Scientist: The target is Soj, a bacterial sporulation initiation inhibitor: MCKIIVMANQKGGVAKTSSTRNLAYSLAELGKKVLAVDFDPQTNLTISFGVAPAALQETAASLMMKLVMDEVLPEKASYILNIGKVDLLPSKKTLTVAEVNLLIERKDDCLAKLLAPLRADYDYILVDTGPSLGSLTINAFTAADEIIIPVDPELFALVGLKELTETISKIKQNLNPKVEIIGILFTKCSKRTTLYRQTSEQVRSVFGHLPIFESQIPATVQVGTANSKGLSVMELDAKSPAAAAYMNLAKEVLAYA

The starting minibinder is: NRVEEALARIERALEELKASGKNSIDRGIYIIPSGYTREDLERRYAEAQRYYEEELAEEAARR

Modelled complex:
Amino acid sequence: MCKIIVMANQKGGVAKTSSTRNLAYSLAELGKKVLAVDFDPQTNLTISFGVAPAALQETAASLMMKLVMDEVLPEKASYILNIGKVDLLPSKKTLTVAEVNLLIERKDDCLAKLLAPLRADYDYILVDTGPSLGSLTINAFTAADEIIIPVDPELFALVGLKELTETISKIKQNLNPKVEIIGILFTKCSKRTTLYRQTSEQVRSVFGHLPIFESQIPATVQVGTANSKGLSVMELDAKSPAAAAYMNLAKEVLAYA
Amino acid sequence: NRVEEALARIERALEELKASGKNSIDRGIYIIPSGYTREDLERRYAEAQRYYEEELAEEAARR
Repeated sequence: MCKIIVMANQKGGVAKTSSTRNLAYSLAELGKKVLAVDFDPQTNLTISFGVAPAALQETAASLMMKLVMDEVLPEKASYILNIGKVDLLPSKKTLTVAEVNLLIERKDDCLAKLLAPLRADYDYILVDTGPSLGSLTINAFTAADEIIIPVDPELFALVGLKELTETISKIKQNLNPKVEIIGILFTKCSKRTTLYRQTSEQVRSVFGHLPIFESQIPATVQVGTANSKGLSVMELDAKSPAAAAYMNLAKEVLAYA
Repeated sequence: NRVEEALARIERALEELKASGKNSIDRGIYIIPSGYTREDLERRYAEAQRYYEEELAEEAARR
């Protein structure tokens, strides 16, 4: 049964895009059919796959605008890119136009409508969102089966995580009763910082009722190097600690029922 | 063109807010945090126009 997983945190710089990219690849390495969806106008996920947004005609931007206008979508082949082991639904910066129209027209379920027929083709659909709690993120949460919350301890604020979890709770109550937070993912972890330990303790103490993944993503330049080359970290260096961490995360995701 | 039609919808929504004197869009259920005021919509409209103009310029450069 297909699982739609949304990577979400309104705080920027928490490795949301790189975690989406590398979790998608790791699930594919474990034999799963995976679609990665770039649902951010900044197009970082699309770029991380080595794809230039300017060259694309059909993207999340064009599809959302069609859905806002109640128009028929084009054939799947026109907007799904096959890139190695992972398929991609790319983005463009004009997704911002769709974002505002989704709000104005009060349309919370356009992404759910887009992804519903794709469930038959994939074991996992991973959605990368921007650093906001706006209409794109609301659409993503309405489509989601599961949510992963990446957290960088050095950028962490309790107020932000509380706001995010309260927003998800409201969506669960009003729009999508099936959605569950399956884990907080600590990213960019450094073993040497007192701040990391203090932040981890604070999160566990306040939000210990939410699942926290055993896997922690280490701080490493290899993740950024892989992104600049259009690769997952495993494709760059399969033996790196970051590659192992994302593989272990993928195993935790597979074990979640 | 769909992008131009979508931009026109945003412009109309902003004009309706100005004419009505309302300062925000009523969602019925307040799921989205505050920040979608008339001023936020004006800013986002300007961003959306700029990105569309950049897209047109990139297409013209490609032929």

How does it sit?

Colleague: Its first helix lies against target M65, M69, V97 and I104, its second against target K92 through V100, and the loop between them reaches target I138 and I171. All structures and binding effects here are computed estimates that experiments would have to confirm.

Scientist: Binder A6 makes a backbone hydrogen bond to target N101, I31 touches target I171 and L175, and A48 meets target V97. What's your verdict on A6S/I31N/A48H?

Colleague: Unfavourable; predicted binding goes down. S6 still bonds to target N101 and H48 adds target V100, but N31 only grazes target K170. Losing that hydrophobic loop contact may contribute.

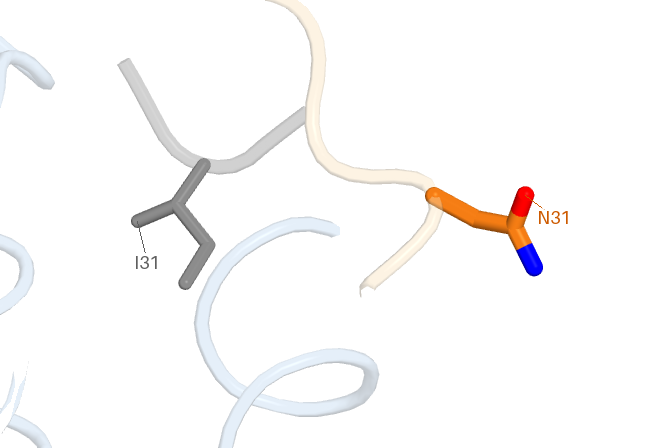
I31N, with the old binder overlaid on the new pose: old side chain gray, new orange, and target residues, blue in other close-ups, too distant to draw. Dashes in these pictures mark polar contacts in a single prediction; some don't hold up in repeat predictions, and the text doesn't count them.

Scientist: Y45, in the binder's second helix, has no steady target contact. Is Y45A worse than our reference, the starting design?

Colleague: No, they're predicted to be comparable. Alanine makes no steady contact either, so the ring seems dispensable.

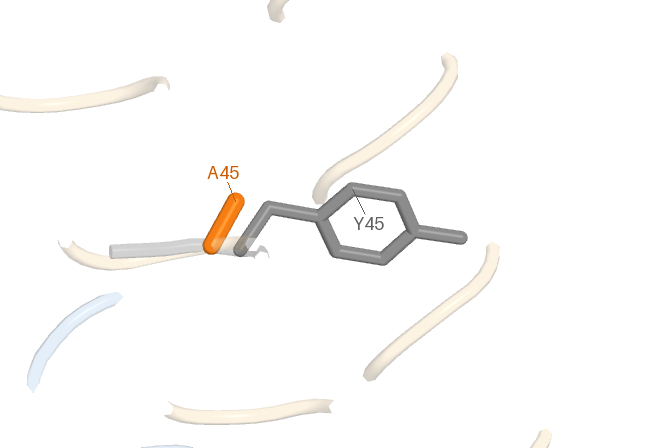
Y45A, with no target residue near enough to draw.

Scientist: Binder R9 forms a salt bridge with target E105, S20 has no steady partner, and P33 touches target L133 and E163. Is R9S/S20N/P33L likely to harm binding?

Colleague: Yes, it's predicted to. The binder shifts, S9 only brushes target I104, and L33 meets target L103. Serine cannot replace the charge pair, which may be part of the cost.

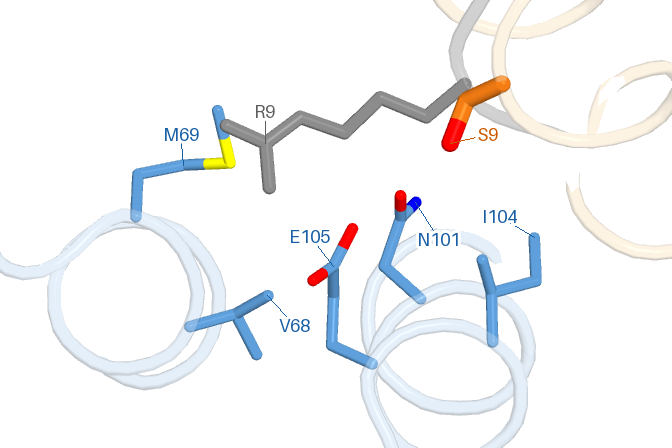
R9S beside target N101, I104 and E105.

Scientist: Binder L41 lightly touches target V100 and L103. How would you judge L41K?

Colleague: Very unfavourable; predicted binding falls sharply, and no reliable pose emerges. A charge probably sits badly beside those hydrophobic residues, or disturbs the binder's own packing.

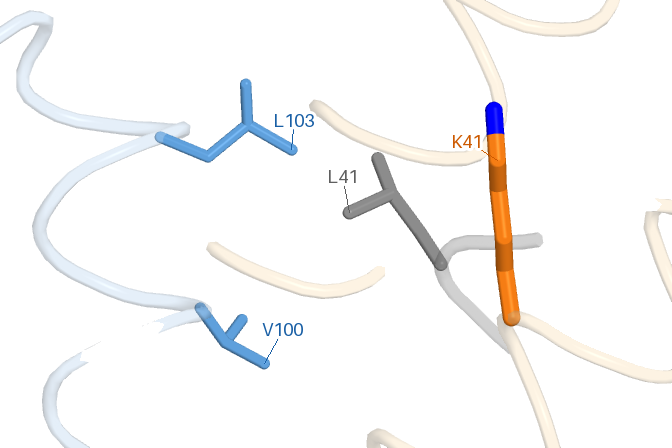
L41K beside target V100 and L103.

Scientist: Binder A6 bonds to target N101, while E55 pairs with target K92 and hydrogen-bonds to target T94. Is A6M/E55L worse than the reference?

Colleague: No, predicted binding is similar. M6 nestles among target M65, V68, M69, V97 and N101, while L55 loses both polar links. A gain and a loss may cancel.

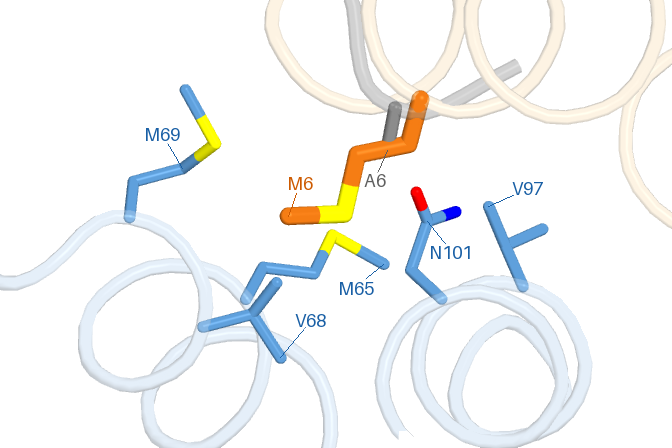
A6M among target M65, V68, M69, V97 and N101.

Scientist: Binder R44 forms a salt bridge with target E99 and rests on target V100, while E54 grazes target K93. Changing A6 too, is A6T/R44Y/E54W likely to hurt?

Colleague: Yes, predicted binding is far worse. There's no dependable pose to inspect, though removing arginine's charge is one suspect.

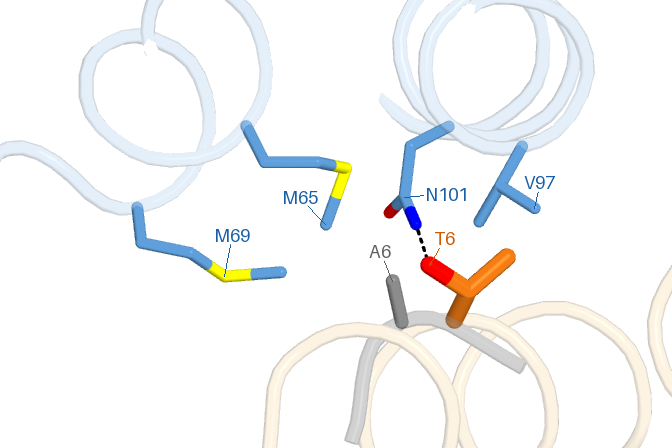
A6T beside target M65, M69, V97 and N101.

Scientist: Binder I25 touches target I104. What's your verdict on I25V/R44V/E55Q, which also replaces the partners of target E99 and K92?

Colleague: Strongly unfavourable; computed binding plunges and the placement is uncertain. Removing two salt bridges could explain it.

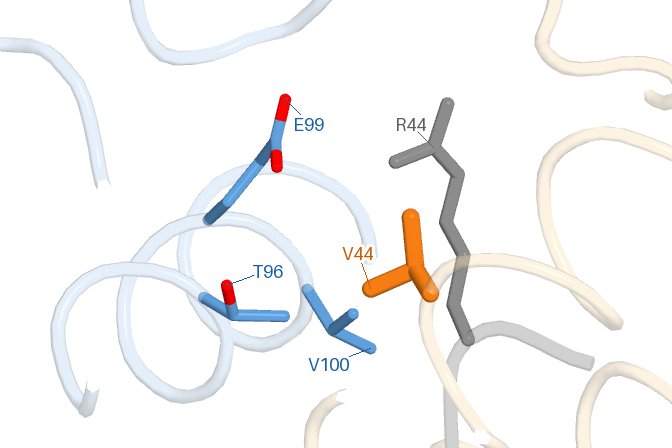
R44V beside target T96, E99 and V100.

Scientist: Binder I10 lies against target V100 and I104, sharing the former with binder R44. Is I10W/R44V worse than the reference?

Colleague: Yes, far worse in the prediction, with no settled pose. Tryptophan may be too bulky there, but R44V could also be responsible.

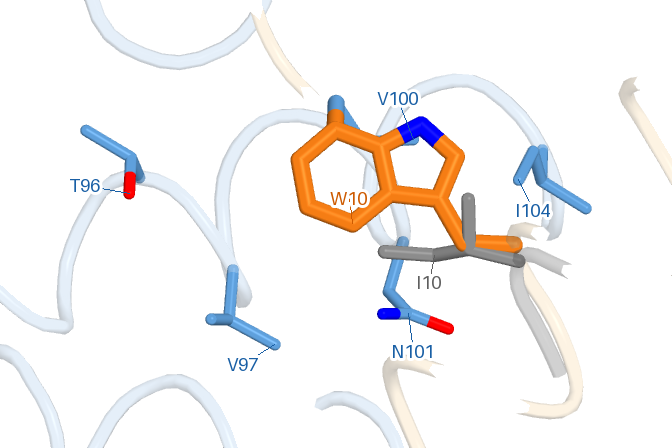
I10W beside target V97, V100 and I104.

Scientist: Binder R2 touches target K66 and M69 and pairs with target E71; I25 meets target I104, and E47 grazes target T96. Is R2Q/I25V/E47Q likely to be harmful?

Colleague: No, it's predicted to help, and becomes the reference. Q2 hydrogen-bonds to target S62's backbone and touches target M65, V25 brushes target L103, and Q47 has no steady contact. The contacts don't reveal which mutation helps.

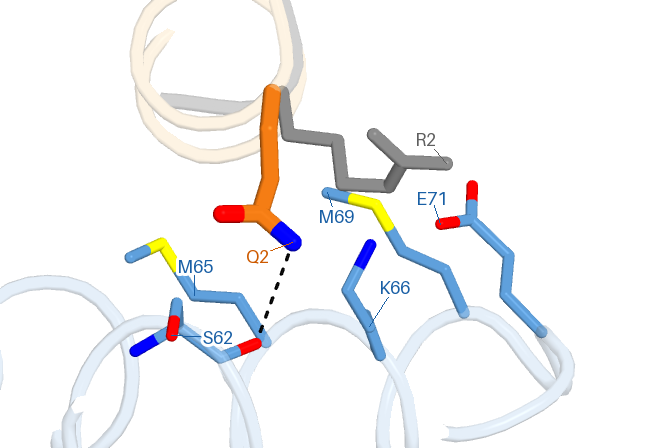
R2Q beside target S62, M65, K66, M69 and E71.

Scientist: Binder A6 now touches target M65 as well as bonding to target N101. How would you rate A6L?

Colleague: Favourable; predicted binding goes up, and this mutant becomes the reference. L6 keeps the backbone bond and contacts target M65, M69, V97 and N101. Leucine probably fills a largely hydrophobic hollow that alanine leaves open.

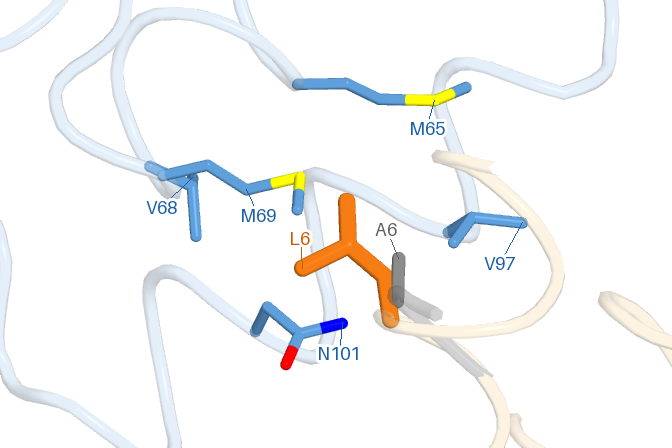
A6L among target M65, M69, V97 and N101.

Scientist: With binder L6 in that hollow and R44 paired with target E99, is L6V/R44V worse than the reference?

Colleague: Yes, modelled binding is much worse, with no trustworthy pose. Valine is shorter than either residue and less suited to helices, so both mutations could contribute.

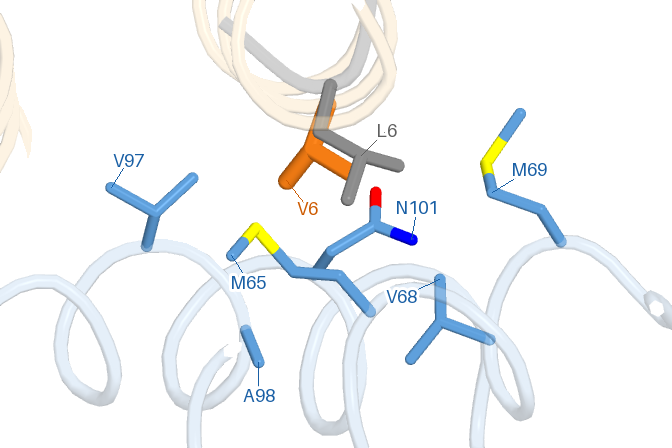
L6V beside target M65, M69, V97 and N101.

Scientist: Binder Q2 and L6 both touch target M69 here. Is Q2Y/L6S likely to harm binding?

Colleague: Yes, the predicted loss is large. Y2 meets target K66 and E71. S6 keeps the backbone bond but packs only against target M65, so underfilling the hollow is a plausible cause.

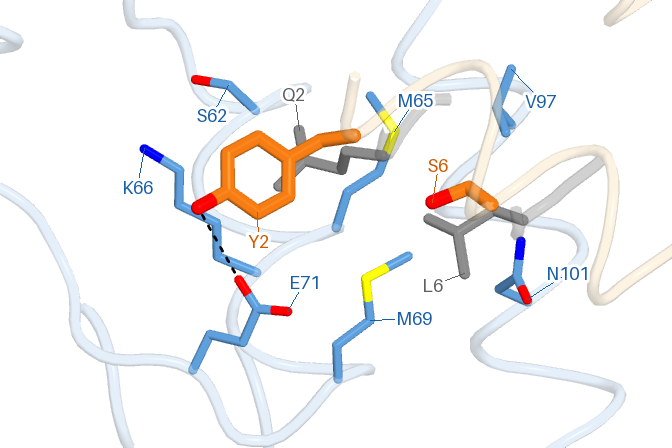
L6S and Q2Y beside target M65, K66, M69, E71 and N101.

Scientist: Binder I32, in the loop, rests against target G134 and I138, and R44 still meets target E99 and V100. Your verdict on I32V/R44I?

Colleague: Unfavourable; computed binding drops. V32 only skims target L133 and I138. I44 retains target V100 but loses the salt bridge, although binder Y36 now hydrogen-bonds to target E99. Looser packing and lost charge may both matter.

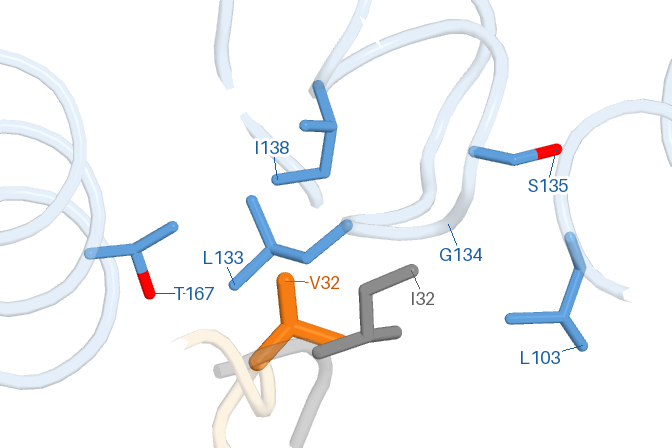
I32V beside target L133, G134 and I138.

Scientist: Binder Q2 touches target M69. Is the reversion Q2R worse than the reference?

Colleague: No, they're comparable in the prediction, so Q2 stays. R2 regains its salt bridge with target E71 but sits near positive target K66, perhaps offsetting it. Glutamine therefore seems inessential here.

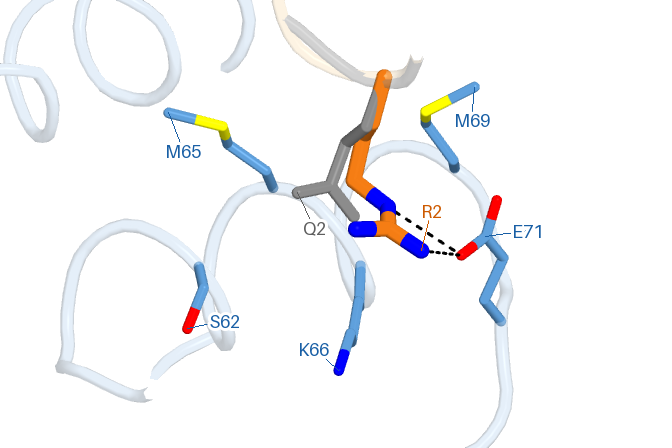
Q2R beside target M65, K66, M69 and E71.

Scientist: Binder R27 makes a backbone hydrogen bond to target R106; Y51 bonds to target Q42 and lies against target K93 and T96. Is R27G/Y51H likely to hurt?

Colleague: No, it's expected to improve binding and becomes the reference. G27 keeps the backbone bond. H51 keeps the packing and trades target Q42 for hydrogen bonds to target T96 and the backbone of target K93. The smaller polar ring may fit better, though neither mutation appears alone.

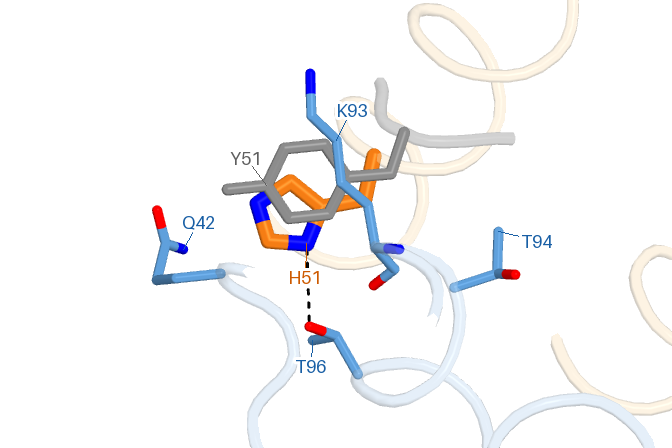
Y51H beside target Q42, K93, T94 and T96.

Scientist: Binder V3 touches target M65, L6 fills its hollow, and L41 now meets target I104. How would you judge V3L/L6I/L41Y?

Colleague: Very unfavourable; predicted binding falls steeply, leaving no credible pose. All three remain largely hydrophobic, so shape probably matters, perhaps tyrosine's bulk or isoleucine's branching near the backbone.

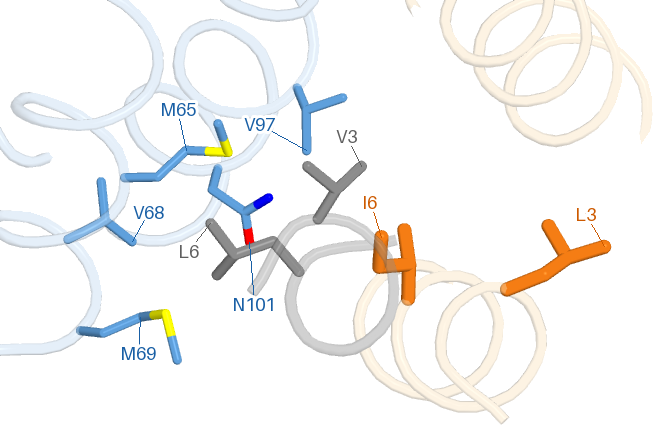
L6I and V3L, overlaid on the earlier design's pose, beside target M65, M69 and V97.

Scientist: Binder Q2 now touches target M65; E55 contacts target K92 and hydrogen-bonds to target T94. Is Q2M/E55L worse than the reference?

Colleague: Yes, it's predicted to bind less well. M2 spreads over target S62, M65, K66 and M69, while L55 touches target T94 without bonding. The extra packing apparently cannot make up for the lost polar contact.

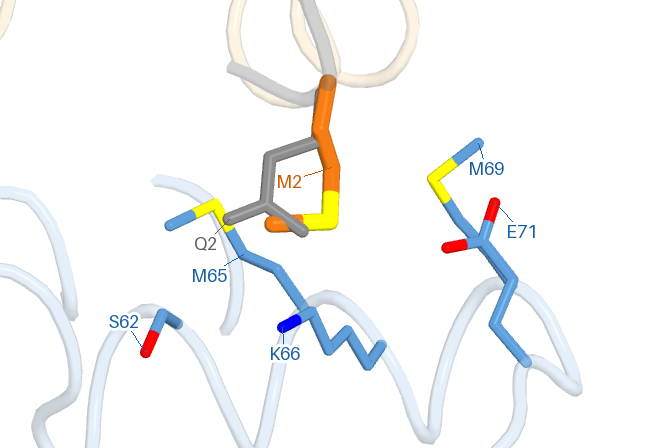
Q2M beside target S62, M65, K66 and M69.

Scientist: Which design comes out best overall?

Colleague: The one carrying R2Q/A6L/I25V/R27G/E47Q/Y51H, with a confidently modelled interface and far better predicted binding than the start: NQVEELLARIERALEELKASGKNSVDGGIYIIPSGYTREDLERRYAQAQRHYEEELAEEAARR

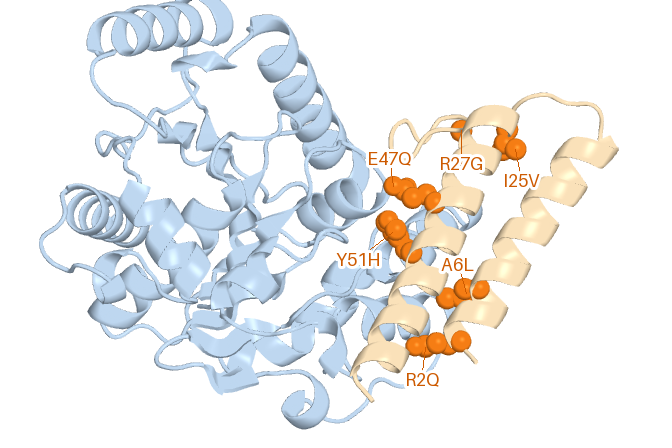
The final complex, target pale blue and binder pale orange, with side chains that differ from the start as orange spheres.

Scientist: So what does this target want from a binder?

Colleague: The predictions favour a hydrophobic centre with polar edges. The clearest preference is leucine at binder position 6, against target M65, M69 and V97. Binder I10 and L41 cover target I104, and isoleucines at 31 and 32 seem to anchor the loop.

At the edges, the favoured design has binder R9 paired with target E105, H51 bonding to target K93 and T96, and E55 bonding to target T94. It also keeps binder R44, which finally rests on target V100 and L103; every mutant replacing it fares worse, though always alongside other mutations.

The predictions argue against lysine at binder position 41 and, less certainly, against small or beta-branched residues at 6, large rings at 10 or 41, and exchanging the polar edge contacts for hydrophobic ones.